# Nanobody design against an Arsenophonus phage transcriptional regulator

Target, a phage transcriptional regulator from Arsenophonus: MIQPRKYRTTFRHLKAGMSVLHNEEMLKIVKLRKREMTEKGLMYHFDVIGGNGILIGESGTRIYTPKNC

Starting nanobody, numbered sequentially along the chain: QWQLVESGGGLVQAGGSLRLSCTASGRPISGAILGWYRQTAGNEREWVAYIYPNGNTYYADSVKGRFTISRDNAKNTVYLQMNSLKPEDTAVYYCAALYRLGDDETDPVYLLSWGQGTPVTVSS

The predicted pose of the binder on its target:
């Protein structure tokens, strides 16, 4: 299988302008909406391009990015 | 990309019924938690109902017994059947999807998406 090049990072390192890979689609981070401490840890909520999407994960949760964010 | 589009709203008399639909494109709804919210002018969005991937449903007290949420994964659509409508049910209704992403059940990443809303007016 030929796959785009991807790099692993975590939610706490995501910043506006970066892209993340999901199911062969890229979601572009618009801004950090909030961080919220929960029983599962510090949850990051990012607005993403697509208008109505919020990407959510714990601070240390792994996620992939292309090398060209 | 992926979108949620609501339909089925409109004007109905008190005691009547409406069926709202929300169709997802670009992404299957199987595996997502789906829900409906509603909002009146000047107020926060109010939760109405959820349906889980396993079919379990949950309702706000204000709609229990009158509203039914259901899903049709083959049509990529979630429904809200609204019966015995009251003027207090007047609002813009939004569907929402919470997707669990990732390669492994132990590394949860979620994507919450909203539709654009469909207005419902219940007159007396």
């Amino acid at each position: 299988m030929i796959q785009p090049r991807k790099y692993r990072t975590t939610f706490r390192h995501l910043k506006a302008g970066m892209s993340v890979l999901h199911n062969e689609e890229m979601l572009k981070i618009v801004k950090l909406r909030k961080r919220e401490m929960t029983e599962k840890g510090l949850m990051y909520h990012f607005d993403v391009i697509g208008g109505n999407g919020i990407l959510i994960g714990e601070s240390g949760t792994r996620i992939y990015t292309p090398k060209n964010c | 990309q992926w979108q949620l589009v609501e339909s089925g709203g409109g004007l109905v008399q008190a005691g009547g019924s409406l069926r709202l639909s929300c169709t997802a494109s670009g992404r299957p709804i199987s595996g997502a938690i789906l829900g409906w919210y509603r909002q009146t002018a000047g107020n926060e969005r109010e939760w109405v109902a959820y349906i889980y991937p396993n079919g379990n449903t949950y309702y706000a007290d204000s709609v229990k017994g009158r509203f039914t949420i259901s899903r049709d994964n083959a049509k990529n659509t979630v429904y809200l059947q609204m019966n015995s409508l009251k003027p207090e049910d007047t609002a813009v209704y939004y569907c929402a999807a919470l997707y669990r992403l990732g390669d492994d059940e132990t590394d949860p990443v979620y994507l919450l998406s909203w539709g654009q809303g469909t207005p419902v007016t219940v007159s007396s």

All structures and binding effects described here were computed, and none was measured in an experiment.

## CDR3 along the target strand

D107→N + Y110→L improved predicted binding. In the binder's CDR3, D107 had only grazed target T61 and R62, whereas the neutral asparagine settled against T61. Position 110 kept its main-chain hydrogen bond to target I56, an interaction open to either side chain. Neither substitution was tested alone, and the pair became the current lead.

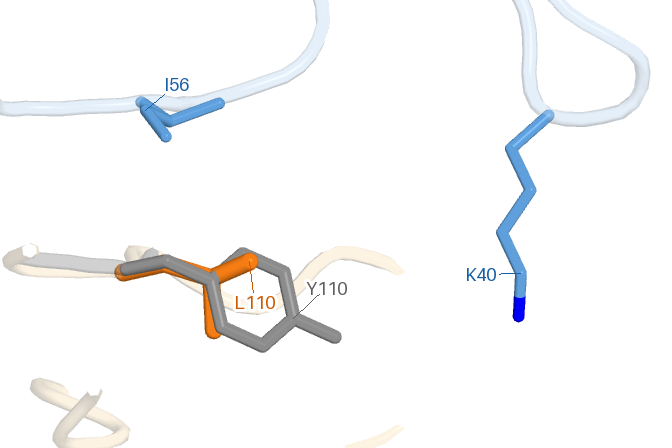
Y110→L near target K40 and I56, with the old side chain gray, the new one orange and target residues blue. Only one of the repeated predictions is pictured each time, with dashes for its possible hydrogen bonds; the text goes by what most predictions agree on, which may be fewer bonds.

The binder carrying L101→Q + L111→W fell far short of the current lead in predicted binding. L101 had rested against target H22, and L111 had brushed target V48, I54 and L55. No reliable bound structure emerged, so added polarity at 101 and added bulk at 111 were only possible causes.

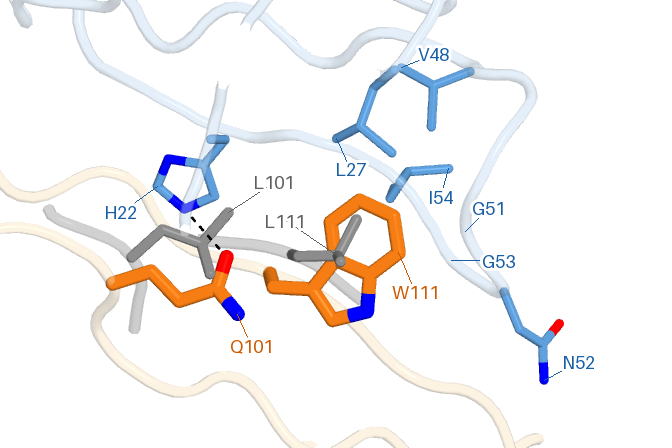
L101→Q + L111→W with target H22, L27, V48 and I54.

Under V109→P + L111→T, predicted affinity dropped steeply. V109 had made hydrophobic contact with target F11 and L55, but the mutant could not be placed with confidence. Proline lacks a backbone NH and may have distorted this stretch, while threonine may have been too small or polar for the surroundings of 111.

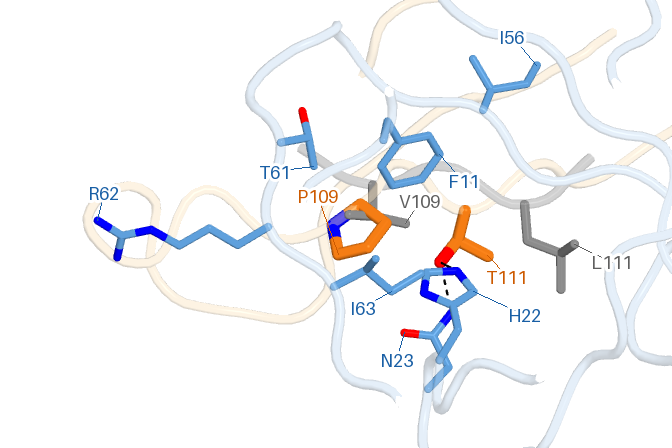
V109→P + L111→T with target F11, H22 and I56.

When D104→S + L112→V was introduced, modelled binding weakened greatly. D104 had made no lasting contact, whereas L112 had held target I54 through both a backbone hydrogen bond and side-chain packing. That made the shorter valine the likelier cause, although the mutant's binding mode was uncertain.

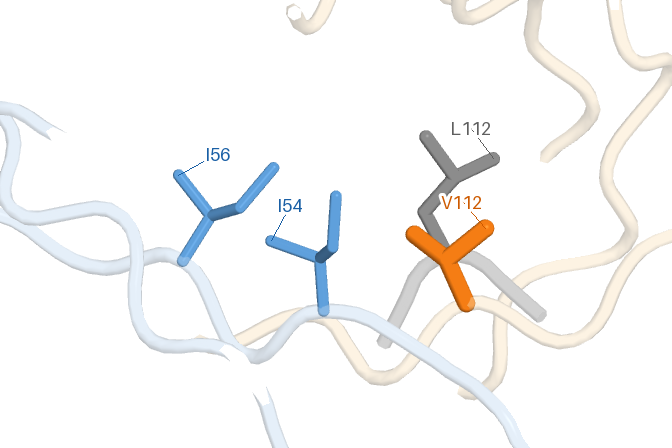
L112→V with target I54 and I56.

With P28→S + L110→Y in place, the binder was predicted to bind about as before. Position 28, in CDR1, had no stable contact with either side chain, and the restored tyrosine kept the backbone bond to target I56. This hinted that the earlier gain owed more to N107 than to L110. The current lead was retained.

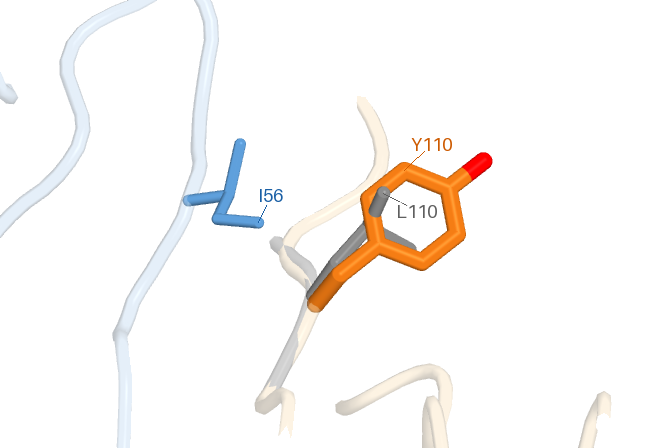
L110→Y beside target I56.

The P108→L + V109→L mutant lost much of its predicted affinity. P108 had lightly touched target I56, G57 and T61, next to V109 on target F11 and L55. No dependable complex was obtained. Losing proline's rigidity may have loosened the loop, or the longer side chain at 109 may have fitted poorly.

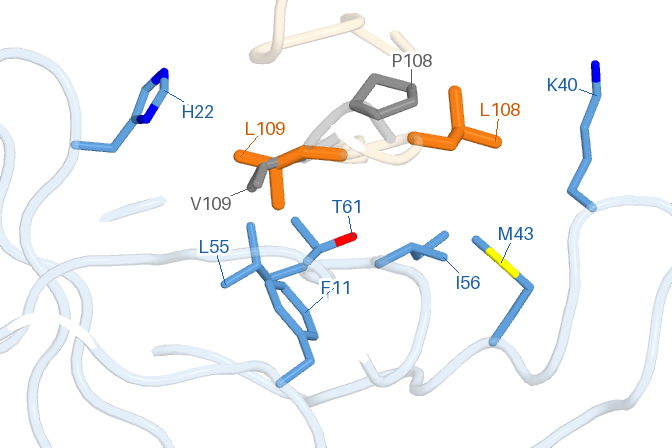
P108→L + V109→L with target F11, L55, I56 and T61.

## Target H22 and E25, and the adjoining CDR3 contacts

R27→N + G102→N strengthened predicted binding. R27 had formed a salt bridge with target E25, and the G102 backbone had hydrogen-bonded to target H22. Neither asparagine made a persistent contact, and the packing of N107 on target T61 and of V109 on target L55 also disappeared. The contacts therefore did not explain the gain. Both substitutions joined the current lead.

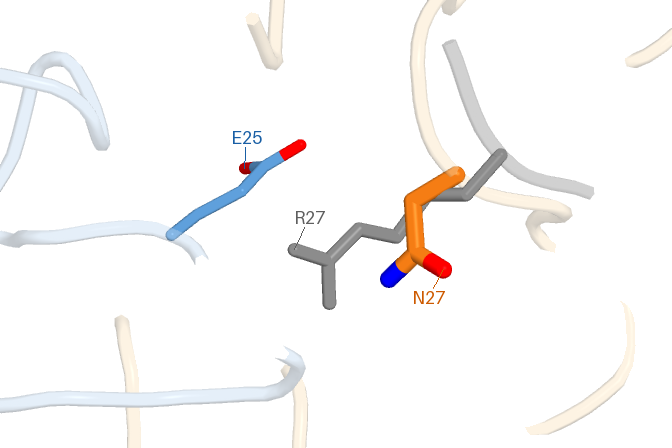
R27→N beside target E25.

A binder bearing L101→T + P108→H was predicted to perform far below the current lead. L101 had both packed against target H22 and bonded to it through the backbone, while P108 had skimmed target I56, G57 and T61. The mutant had no well-defined placement. Less hydrophobic reach at 101 or a more flexible loop could have been responsible.

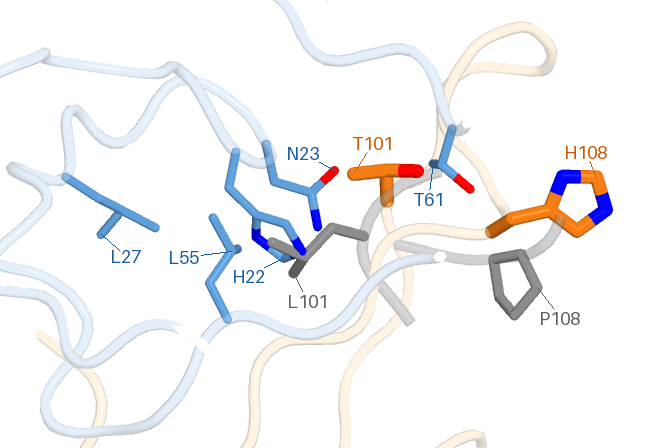
L101→T + P108→H with target H22, L55 and T61.

Under L101→P + L112→Y, computed affinity fell sharply. The substitutions removed the leucines lying against target H22 and I54, and the resulting complex was too uncertain to interpret. Proline may have strained the backbone, or the tyrosine ring may have suited I54 less well than leucine did.

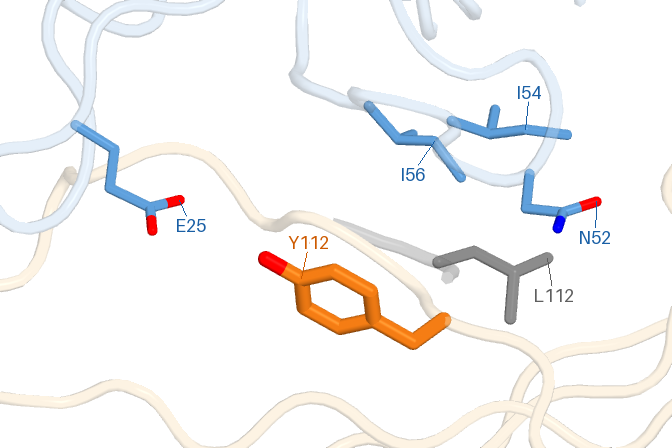
L112→Y with target N52, I54 and I56.

## The base of CDR3 near target I49

When P28→S + S113→I was introduced, predicted binding improved. S113 had hydrogen-bonded to the backbone of target G51, and isoleucine exchanged this for light contact with target I49, N52 and G53. L111 gained packing on I49, while L101 lost its backbone bond to target H22. Since position 28 still made no regular contact, a better hydrophobic fit around I49 was the likelier explanation. Both substitutions were carried into the current lead.

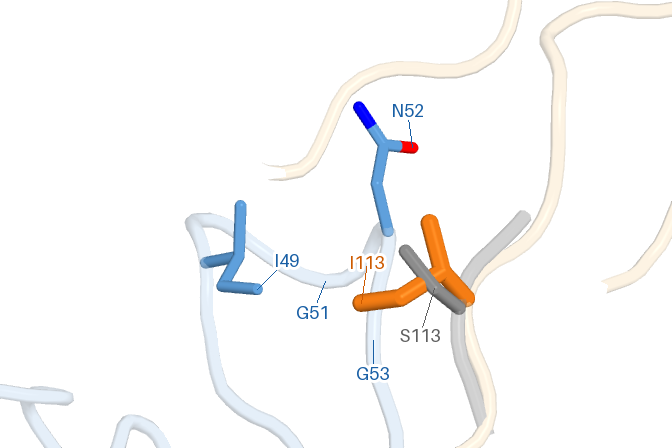
S113→I with target I49, G51, N52 and G53.

Once L110→Y + I113→S was made, the binder was modelled as binding far more loosely. The backbone bond to target I56 survived, serine regained its bond to target G51, and N107 returned to target T61. However, L111 and the binder's framework residue W2 both lost their packing on target I49, and W2 lost a hydrogen bond to target E25. Tyrosine at 110 had seemed tolerable earlier, which pointed toward position 113.

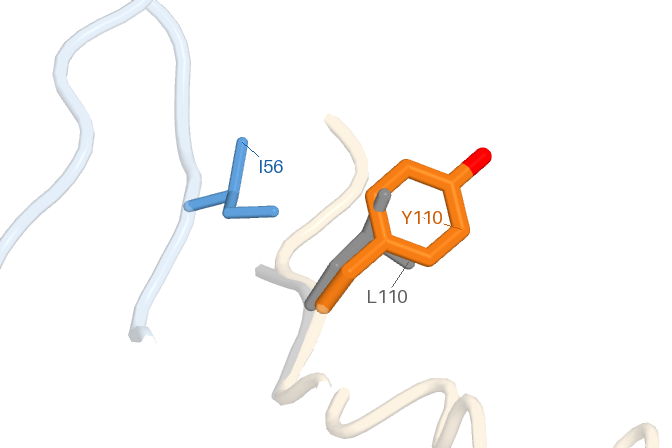
L110→Y next to target I56.

The L110→F + L111→Y mutant suffered a large loss of predicted affinity. F110 preserved the backbone bond to target I56. Y111 lay against target V48, G53, I54 and L55 instead of I49, and W2 also came off I49. The ring's broader contact apparently did not make up for leaving that patch.

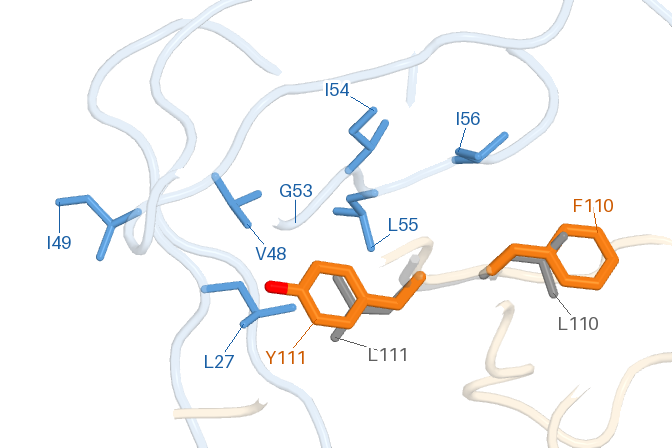
L110→F + L111→Y with target V48, I49, I54, L55 and I56.

L111→M + I113→N greatly weakened predicted binding. Methionine left target I49 for L27, V48, G53, I54 and L55, and asparagine hydrogen-bonded to the backbone of target G51 and N52. Meanwhile, W2 lost its contacts with target H22, E25 and I49. The new interactions may have shifted the binder into a poorer overall fit.

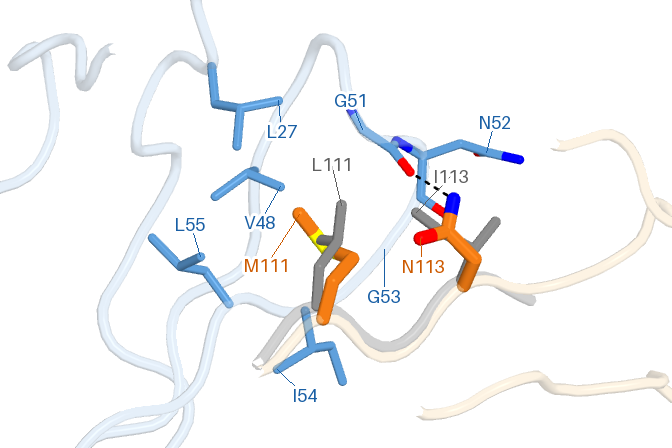
L111→M + I113→N with target L27, V48, G51, N52 and L55.

## CDR3 beside target I54 and I56

The binder with L112→K + I113→S trailed the current lead by a wide margin in predicted binding. Lysine kept the backbone bond to target I54 but lost the packing, as might be expected of a charged residue on a hydrophobic surface. Contacts with target G51, H22 and T61 were regained, yet W2 and L111 again left target I49, and W2 lost its bond to target E25. Either substitution could have contributed.

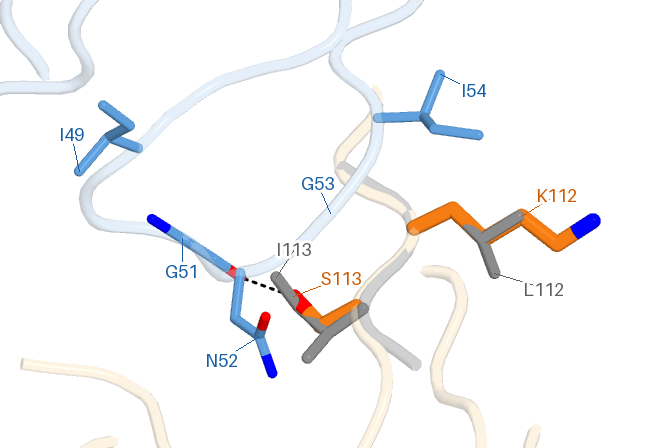
L112→K + I113→S with target I49, G51 and I54.

Under L101→T + L112→W, modelled affinity went down steeply. Threonine still rested on target H22, while tryptophan retained only the backbone bond to target I54. Binder W114 now packed on I54 and V109 on target L55, but W2 lost its bond to target E25 and L111 left target I49. The bulky ring may have forced this rearrangement.

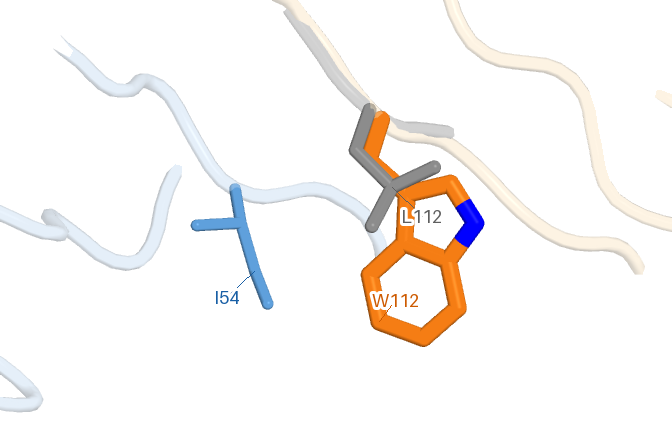
L112→W beside target I54.

When P108→V + I113→S was introduced, expected binding became much weaker. Both original residues had touched the target only lightly, and the mutant gave no trustworthy complex. The loss agreed with every other mutant that replaced P108 or I113, though it could not be assigned to either.

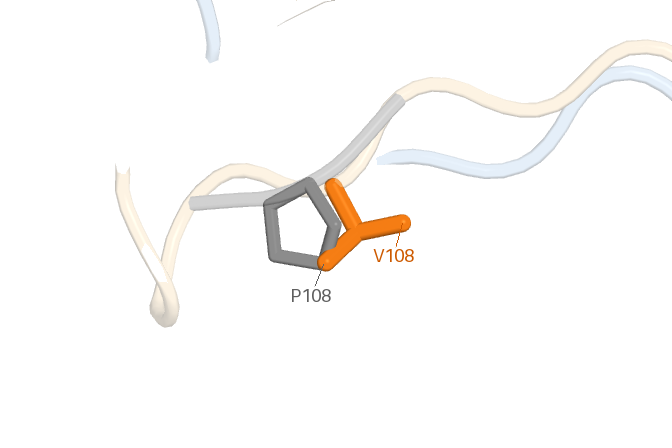
P108→V, with no target residue close enough to be drawn.

## The whole interface

The best design carried R27→N + P28→S + G102→N + D107→N + Y110→L + S113→I. Its interface was modelled with confidence, and it was predicted to bind far better than the starting nanobody.

Final sequence: QWQLVESGGGLVQAGGSLRLSCTASGNSISGAILGWYRQTAGNEREWVAYIYPNGNTYYADSVKGRFTISRDNAKNTVYLQMNSLKPEDTAVYYCAALYRLNDDETNPVLLLIWGQGTPVTVSS

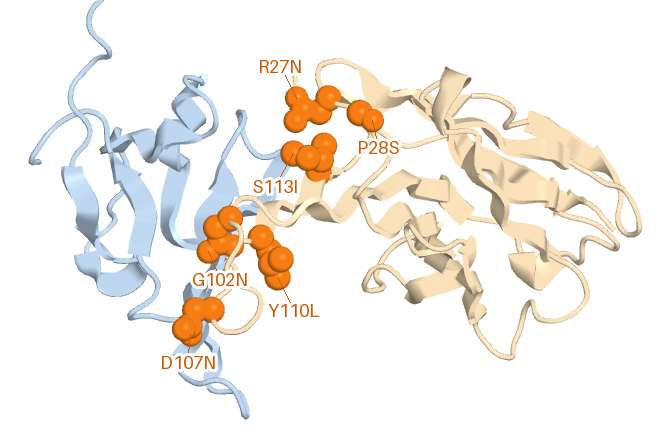
The final complex, with the target pale blue, the binder pale orange and side chains that differ from the start as orange spheres.

The predictions favored a CDR3 paired with the target strand, with backbone hydrogen bonds from binder L110, L112 and W114 to target I56, I54 and N52, respectively. Moderately sized aliphatic side chains supplied the packing: L101 on target H22, V109 on F11, L111 on I49 and L112 on I54. Framework W2 added contacts with target H22, E25 and I49. Proline at 108 and isoleucine at 113 appeared to support this arrangement, while 110 seemed to accept leucine or tyrosine.

Because substitutions came in pairs, these preferences remained inferences. The predictions disfavored mutants that replaced L101, P108 or V109, put a polar residue at 113, or exchanged L111 or L112 for aromatic, polar or even similar hydrophobic residues. Extra hydrogen bonds or broader packing did not compensate when the contacts with target I49 were lost.